# Mutations in a minibinder against N-(5'-phosphoribosyl)anthranilate isomerase

Target, a bacterial N-(5'-phosphoribosyl)anthranilate isomerase: MAINVKICGITREEDARLAIDLGAWALGFICYAKSPRYVDAHRIRAIIDSLPRDNKARMVAVFVNADVQTILDVVAISGVDTIQLHGDETASICTELKNLSLWKAFRLYHEGQFKLTEPFTSHVEAFLYDAAVPGKYGGTGHLVDWDLLDKAPRSKPLLVTGGLNPENAVSAWQRFKPLALDLSSGVESSPGIKDADKLNRLFSALAKG

Starting binder: RPLWELSLPEAEERRRQILMDVAKQLIRMKAAALAAIAAGEPLSPKVNPKITPEGHRESIRMYKRMLEELERQR

The predicted pose of the binder on its target:
Amino acid sequence: MAINVKICGITREEDARLAIDLGAWALGFICYAKSPRYVDAHRIRAIIDSLPRDNKARMVAVFVNADVQTILDVVAISGVDTIQLHGDETASICTELKNLSLWKAFRLYHEGQFKLTEPFTSHVEAFLYDAAVPGKYGGTGHLVDWDLLDKAPRSKPLLVTGGLNPENAVSAWQRFKPLALDLSSGVESSPGIKDADKLNRLFSALAKG
Amino acid sequence: RPLWELSLPEAEERRRQILMDVAKQLIRMKAAALAAIAAGEPLSPKVNPKITPEGHRESIRMYKRMLEELERQR
């Protein structure tokens, strides 16, 4: 069975289709207006509707500090099946999103943050650990400190993100054995535009690993 | 059970039920916003204050149609 791969920051149908054809386990759509990878809910719907109906990939909307109504509107309009909370959200928002498939991301820089995962444990399906860059909410290309990640809680299935690319993905998988690897900028030619050669190299490398 | 552990038919049914619940919650939130606006009362912090009364009404109509369609897909 292939290693699970999430391709995040999808903005175009052709990039979504290529990722699905290569076997992506999940696609991510950035619903944060300050991101160069931002797509609105109607665009997400159009991309999802362009894909084979029998594809098994998870369709993930990524939010940063969004209000409940905004999140719910995007879910209803776009057809995503999973919500990734990637900002400074507290676990209290999860009670307003009950019955939804939720993932919580933490931008790690210090072991003191590990306790922040505890209130989310009963609310989410997975944790995602990302690199911390001041003033940024992902997509920076910076690699997570792997020594720090070795120590991070695994009370929920884990996705590893932050600075992954075709050259380091196998090493990340071998070291952490996560639920999935999550890549965005590491497989792009420019922000929001996936590079077909990089995607092919990524999936080829992971098929061998 | 997490969504990725479900069979395709199970996942489709769970997604249908989630969408129905989401649409119902949105209808309630938007109706409450309209009532608060009409009464001159403060809006909930969970509601985007920039949406006009007509915007809320249009959304309610859309989500009611969505509920009807999802019921037919059973």
């Amino acid at each position: 069975m292939a290693i699970n791969v999430k391709i995040c920051g999808i903005t175009r149908e052709e990039d979504a289709r290529l990722a699905i054809d290569l076997g992506a386990w999940a696609l991510g759509f950035i619903c944060y207006a300050k991101s160069p990878r931002y797509v609105d809910a109607h665009r997400i719907r159009a991309i999802i509707d362009s894909l084979p109906r029998d594809n098994k990939a998870r369709m993930v909307a990524v939010f940063v500090n969004a209000d409940v109504q905004t999140i719910l509107d995007v879910v209803a309009i776009s057809g995503v099946d999973t919500i990734q909370l990637h900002g400074d959200e507290t676990a209290s928002i999860c009670t307003e999103l009950k019955n939804l498939s939720l993932w919580k991301a933490f931008r790690l820089y210090h072991e003191g943050q590990f306790k922040l995962t505890e209130p989310f444990t009963s609310h989410v399906e997975a944790f995602l650990y990302d690199a911390a860059v001041p003033g940024k909410y992902g997509g920076t290309g910076h690699l997570v400190d792997w020594d720090l990640l070795d120590k991070a809680p695994r009370s929920k299935p884990l996705l590893v993100t932050g600075g992954l690319n075709p050259e380091n993905a196998v090493s990340a998988w071998q070291r952490f054995k996560p639920l999935a690897l999550d890549l965005s900028s590491g497989v792009e030619s420019s922000p929001g535009i996936k590079d077909a050669d990089k995607l092919n190299r990524l999936f080829s490398a992971l098929a061998k690993g | 059970r997490p969504l990725w552990e479900l069979s395709l038919p199970e996942a489709e049914e769970r997604r249908r039920q989630i969408l129905m619940d989401v649409a119902k919650q949105l209808i309630r939130m938007k109706a409450a916003a309209l009532a608060a606006i009409a009464a001159g009362e403060p809006l909930s912090p969970k509601v985007n204050p920039k949406i006009t009364p007509e915007g809320h009404r249009e959304s309610i109509r859309m989500y009611k149609r969505m509920l009807e369609e999802l019921e037919r897909q059973r």

All structures and binding effects described here are computed predictions, not measurements.

## Round 1: E12R, D21A, K46N, M66Q

The variant carrying E12R, D21A, K46N and M66Q is predicted to bind more readily than the starting design and becomes the incumbent. Binder Arg12 (first helix) and Gln66 (second helix) add hydrogen bonds to the target backbone at Arg53 and Ala76, respectively. Loop residue Asn46 trades lysine's salt bridge with target Glu96 for contact with Val68, keeping the backbone bond to Gln69. Ala21 makes no steady contact. The new bonds may help, but no mutation is isolated.

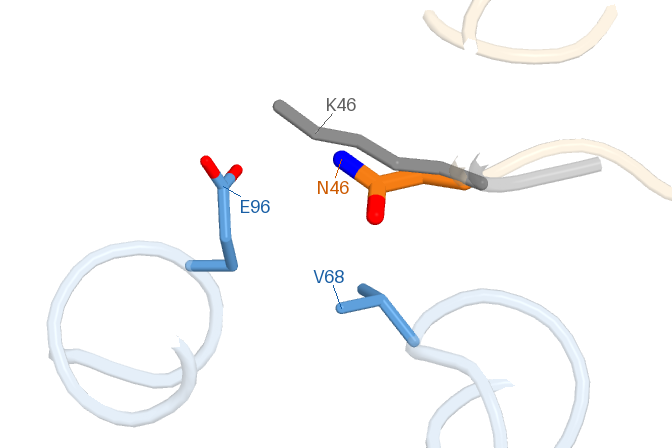
K46N beside target Val68 and Glu96, with the old side chain gray, the new one orange and target residues blue. In every panel, a dashed line is a polar contact in that particular model; the text follows the consensus of the predictions, so the two can differ.

## Round 2: R15V, V47I

With R15V and V47I, predicted target engagement is reduced, so the incumbent stays. Valine at first-helix position 15 still touches target Asp81 but cannot form arginine's salt bridge. Binder Ile47 only grazes target Gln69, as valine does, while neighboring Asn46 loses its backbone bond there. Either polar loss could be responsible.

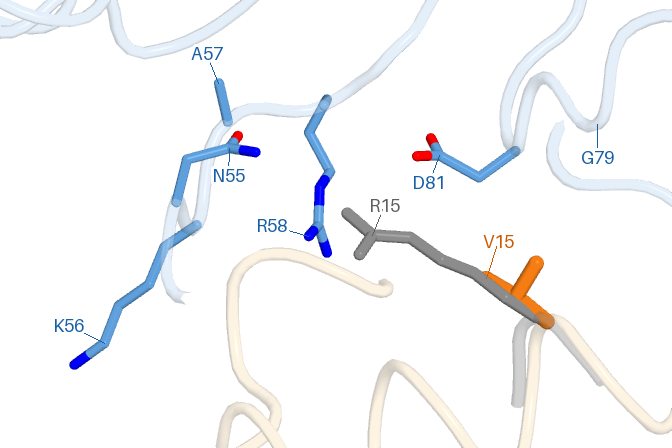
R15V with target Arg58, Gly79 and Asp81.

## Round 3: P2D, A11M, V22A

Consider P2D, A11M and V22A, which are expected to leave binding about the same and are not kept. Binder Asp2 gives up proline's contact with target Glu125, and Met11 barely reaches the target. In the first helix, Ala22 retains target Val75 but loses Leu72, Ala76 and Leu100. New hydrogen bonds from binder Leu6 and Arg14 may compensate.

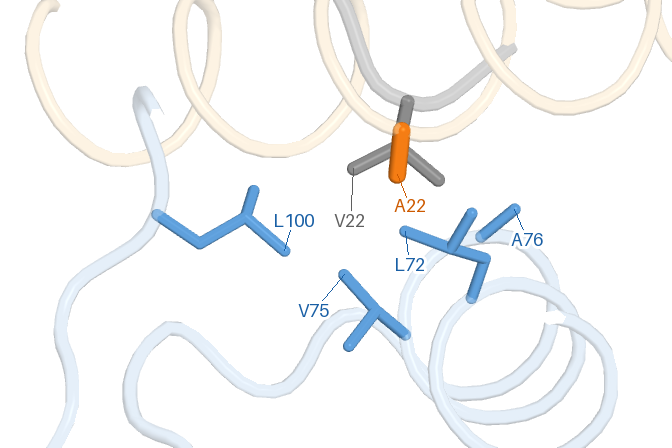
V22A with target Leu72, Val75, Ala76 and Leu100.

## Round 4: R15K, I51T, G55M

When R15K, I51T and G55M are tried, modeled binding rises, giving a new incumbent. Binder Lys15 forgoes the salt bridge with target Asp81 and hydrogen-bonds to the Gly79 backbone, plausibly easing repulsion from target Arg58. In the binder loop, Thr51 supplies a hydroxyl that bonds to target Gln69, which isoleucine only brushes. Met55 has no steady target contact.

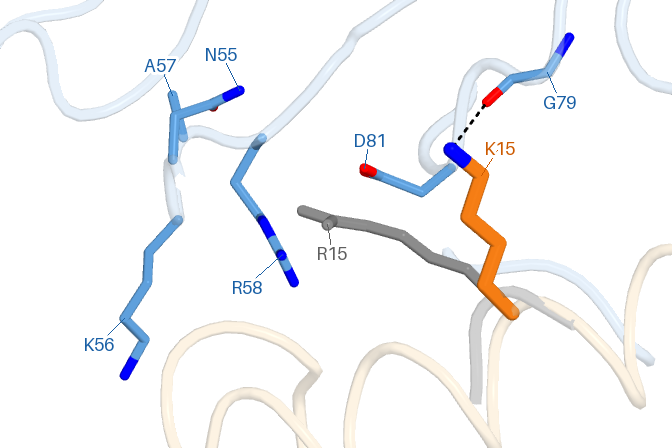
R15K with target Arg58, Gly79 and Asp81.

## Round 5: S7E, R12M, L26I, N48D

Relative to the incumbent, S7E, R12M, L26I and N48D are predicted to weaken the association greatly and are dropped. Binder Met12 loses the bond to target Arg53, and first-helix Ile26 keeps target Leu72 but not Asp73. Binder positions 46, 48 and 51 all lose their bonds to target Gln69, and the salt bridge from binder Lys30 to Asp73 breaks. Position 7 stays clear of the target. The broad loss of polar contacts probably explains the decline.

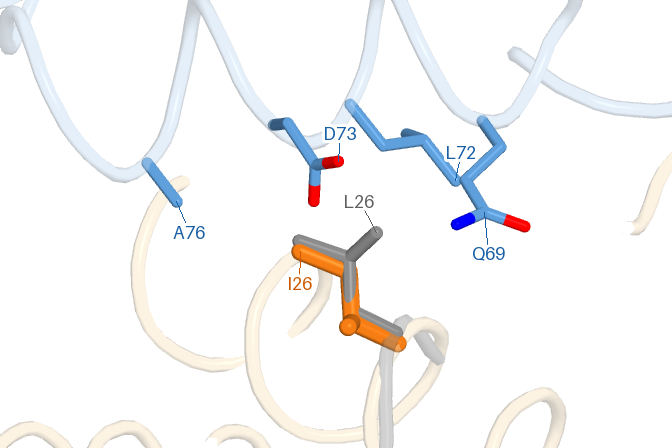
L26I with target Gln69, Leu72, Asp73 and Ala76.

## Round 6: L3I, W4L, Q25E, N46H

The modeled complex suggests that L3I, W4L, Q25E and N46H loosen binding, and the incumbent stands. The binder's N-terminal loop lets go: position 3 leaves target Arg58 and Asp81, and position 4 leaves the patch of Trp25, Trp103, Glu125, Pro157 and Leu179. Leucine may be too small to replace tryptophan there. Binder Glu25 lacks glutamine's amide donor and loses the bond to the target Glu96 backbone, while His46 preserves asparagine's contacts.

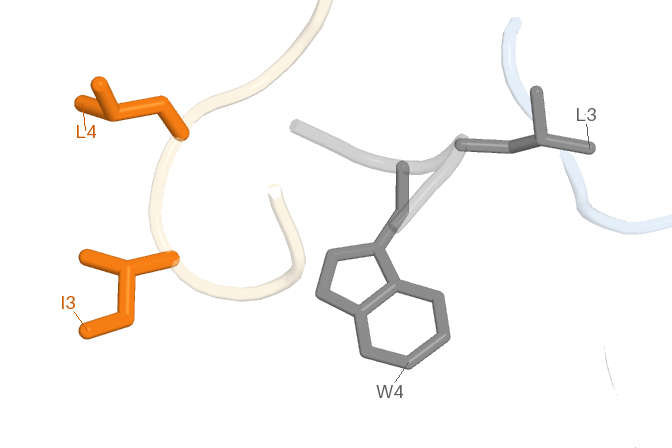
W4L and L3I, with the old binder laid onto the new pose and no target residue close enough to draw.

## Round 7: I18V, L26Y, V47A

The I18V, L26Y and V47A variant is predicted to associate far less readily than the incumbent and is discarded. It cannot be placed reliably on the target, so its contacts are unknown. In the incumbent, binder Ile18 and Val47 are peripheral, whereas Leu26 rests against target Leu72 and Asp73. A bulky tyrosine might not fit there.

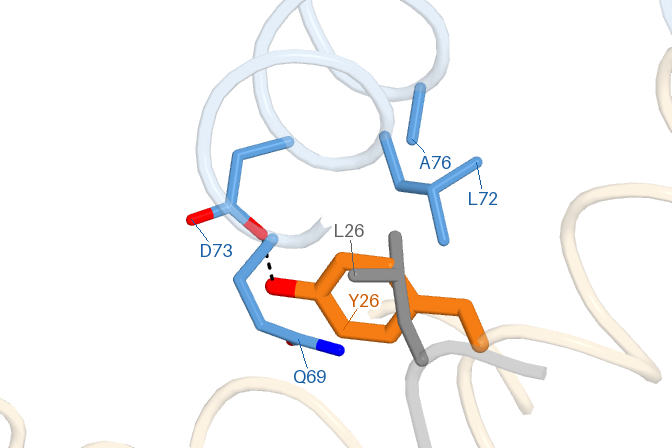
L26Y with target Gln69, Leu72, Asp73 and Ala76.

## Round 8: K15R, A21D, N46D

The computed effect of K15R, A21D and N46D is reduced engagement, leaving the incumbent in place. Binder Arg15 recovers the salt bridge with target Asp81, but again approaches Arg58 and forfeits the Gly79 bond. Binder Asp21 makes less contact with target Asn99 than alanine does. Asp46 brings negative charge near target Glu96, and this repulsion may explain why binder positions 46 and 48 release Gln69. The salt bridge from binder Lys30 also disappears.

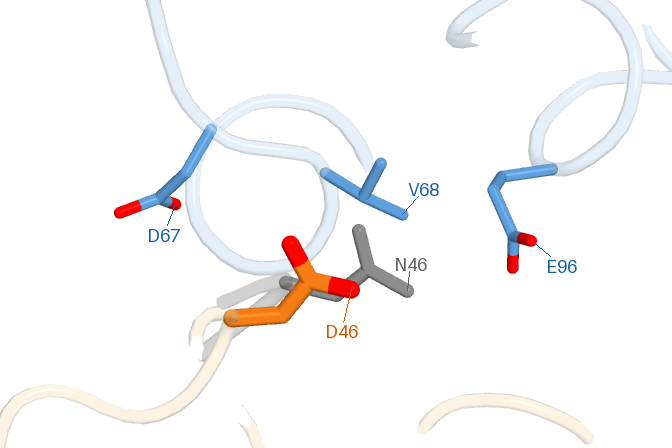
N46D with target Asp67, Val68 and Glu96.

## Round 9: L3W, I18T, E41G, T51S

Next come L3W, I18T, E41G and T51S, which are expected to change binding little and are not adopted. Binder Trp3 keeps target Arg58 and exchanges contact with Asp81 for a hydrogen bond to Ser101. Binder Ser51 still bonds to target Gln69, suggesting that the hydroxyl is what counts. Position 18 remains marginal, and position 41 stays off the interface.

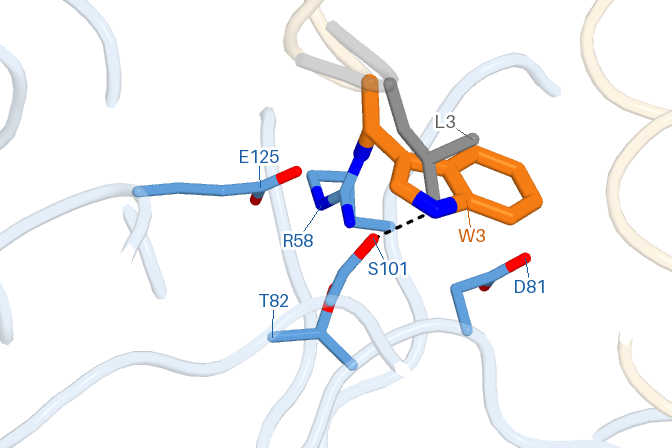
L3W with target Arg58, Asp81, Ser101 and Glu125.

## Round 10: A11Q, M29L

With A11Q and M29L, modeled binding holds steady, and the incumbent is retained. In the first helix, Gln11 gains a hydrogen bond to target Arg58, while the shorter Leu29 loses methionine's close fit against target Val68 and Gln69. The changes may offset each other, or both may be minor.

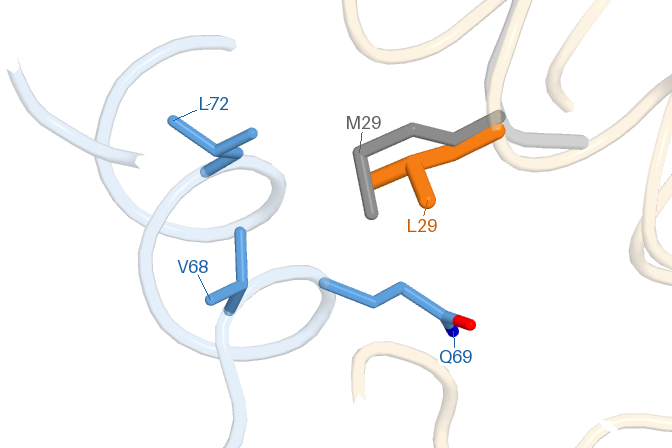
M29L with target Val68, Gln69 and Leu72.

## Round 11: I18M, M20I

Relative to the incumbent, I18M and M20I are predicted to strengthen the association, and both are carried forward. Where isoleucine only skims target Asn99 and Leu100, the longer, flexible Met18 settles against Val75 and Leu100. This hydrophobic contact is the likelier cause, since position 20 has no steady target contact before or after. Binder Trp4 also picks up target Ala126.

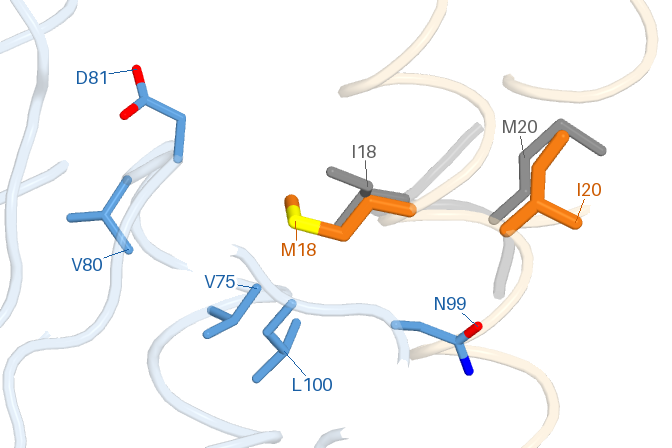
I18M and M20I with target Val75, Asn99 and Leu100.

## Round 12: L3Q, W4F, N48L

Modeling suggests that L3Q, W4F and N48L loosen binding, so they are set aside. Binder Gln3 hydrogen-bonds to target Arg58 but leaves Asp81. The smaller ring of Phe4 covers much of tryptophan's patch and touches Arg58, yet misses target Trp103 and Ala126. With Leu48, binder positions 46, 48 and 51 lose their bonds to target Gln69. Either loop could account for the decline.

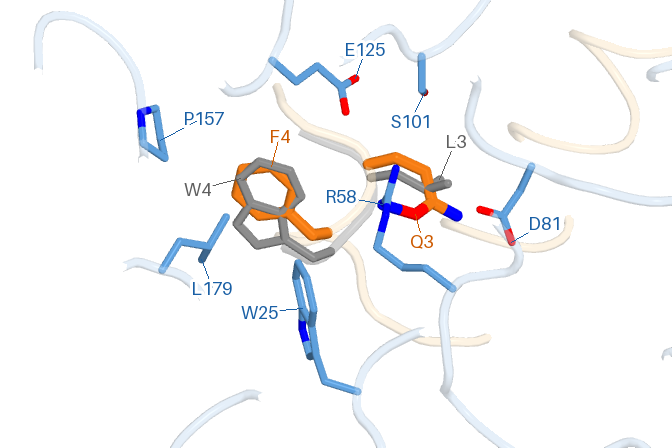
W4F and L3Q with target Trp25, Arg58, Glu125, Pro157 and Leu179.

## Round 13: W4I, V22W, M29D

The W4I, V22W and M29D variant is predicted to bind far less readily than the incumbent and is not kept. No trustworthy bound arrangement emerges, so explanations are tentative. Binder Ile4 removes the large aromatic ring, Trp22 may crowd target Leu72, and Asp29 puts a charge where methionine meets target Val68.

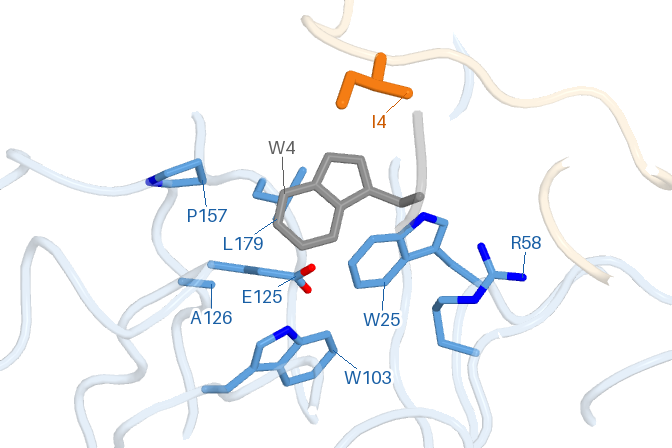
W4I laid onto the earlier design's pose, with target Trp25, Trp103, Pro157 and Leu179.

## Round 14: Q25L, N46F

Under Q25L and N46F, computed engagement is sharply reduced, and the incumbent remains. Binder Leu25 still touches target Leu72 but cannot hydrogen-bond to the Glu96 backbone. Binder Phe46 lies against target Val68 and Glu96 without the backbone bond to Gln69, and binder Met29 loses Val68. Nonpolar contact appears to be a poor substitute for these bonds.

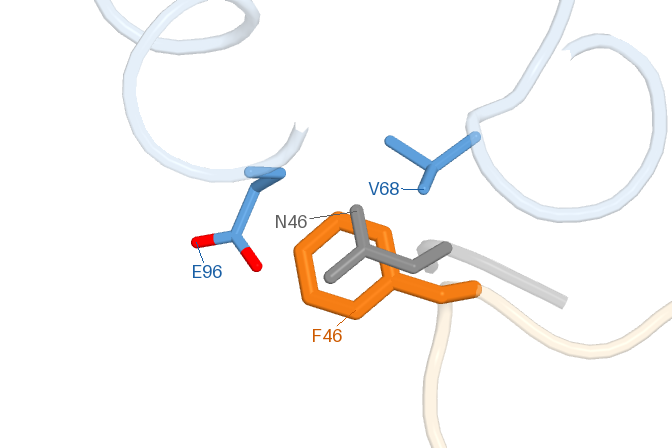
N46F with target Val68 and Glu96.

## Round 15: L3F, N46W, V47R

Consider L3F, N46W and V47R, which are expected to worsen binding and are left behind. Binder Phe3 reproduces leucine's contacts, which points to the other loop. There, Trp46 touches target Gln69 but leaves Val68, Arg47 has no steady contact, and positions 46, 48 and 51 lose their bonds to Gln69. Binder Met18 also slips off target Val75.

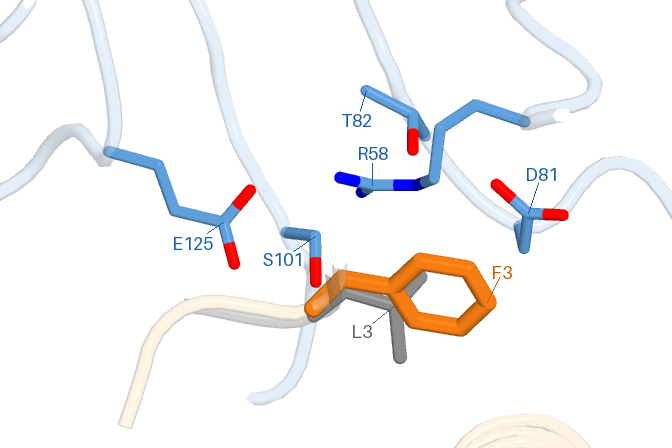
L3F with target Arg58, Asp81 and Glu125.

## Round 16: R1S, M62Q

When R1S and M62Q are tried, predicted binding is about unchanged, and the incumbent stays. Binder position 1 loses a glancing contact with target Glu125, and second-helix Gln62 gives up methionine's contact with target Ile77. Binder Arg14 also loses its links to target Ser101 and Glu125, so these interactions seem dispensable here.

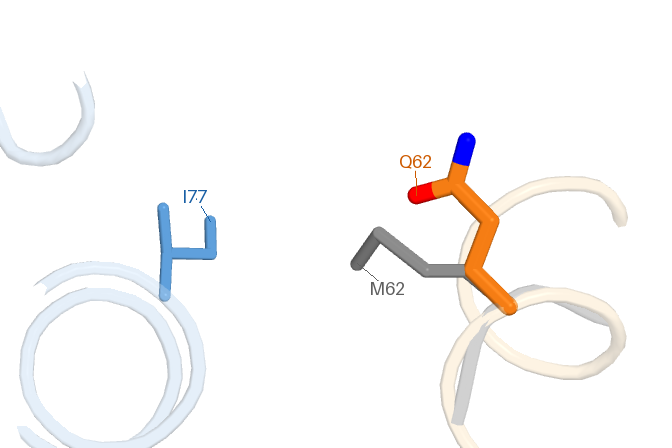
M62Q with target Ile77.

## The final design

The best design is the round 11 incumbent, carrying E12R, R15K, I18M, M20I, D21A, K46N, I51T, G55M and M66Q. It is predicted to bind far better than the start, with a confidently modeled interface.

Final binder: RPLWELSLPEARERKRQMLIAVAKQLIRMKAAALAAIAAGEPLSPNVNPKTTPEMHRESIRMYKRQLEELERQR

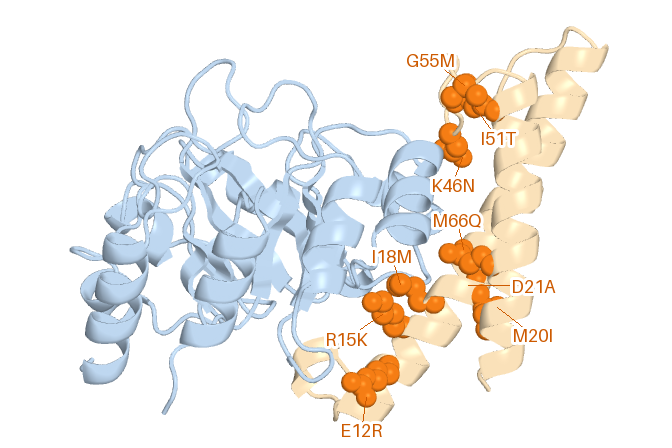
The final complex, with the target pale blue, the binder pale orange and side chains that differ from the start as orange spheres.

## What the target wants from a binder

The predictions favor tryptophan at binder position 4, spanning the target patch around Trp25, Trp103, Pro157 and Leu179, with leucine or an aromatic residue at position 3 beside target Arg58. Along the first helix, they favor nonpolar Met18, Leu19, Val22, Leu26 and Met29 against target Val68, Leu72, Val75 and Leu100, although positions 22 and 29 tolerate some trimming.

The favored polar contacts center on target Gln69, held by the backbones of binder Asn46 and Asn48 and a hydroxyl at position 51. Binder Arg12, Lys15, Gln25 and Gln66 bond to the target backbone, while binder Lys30 and Tyr63 engage target Asp73.

The predictions argue against smaller residues at position 4, aromatic bulk at 22, 26 or 46, acids at 25, 29, 46 or 48, and changes that break the bonds to target Gln69. Because every round combines mutations, these single-position preferences remain inferences.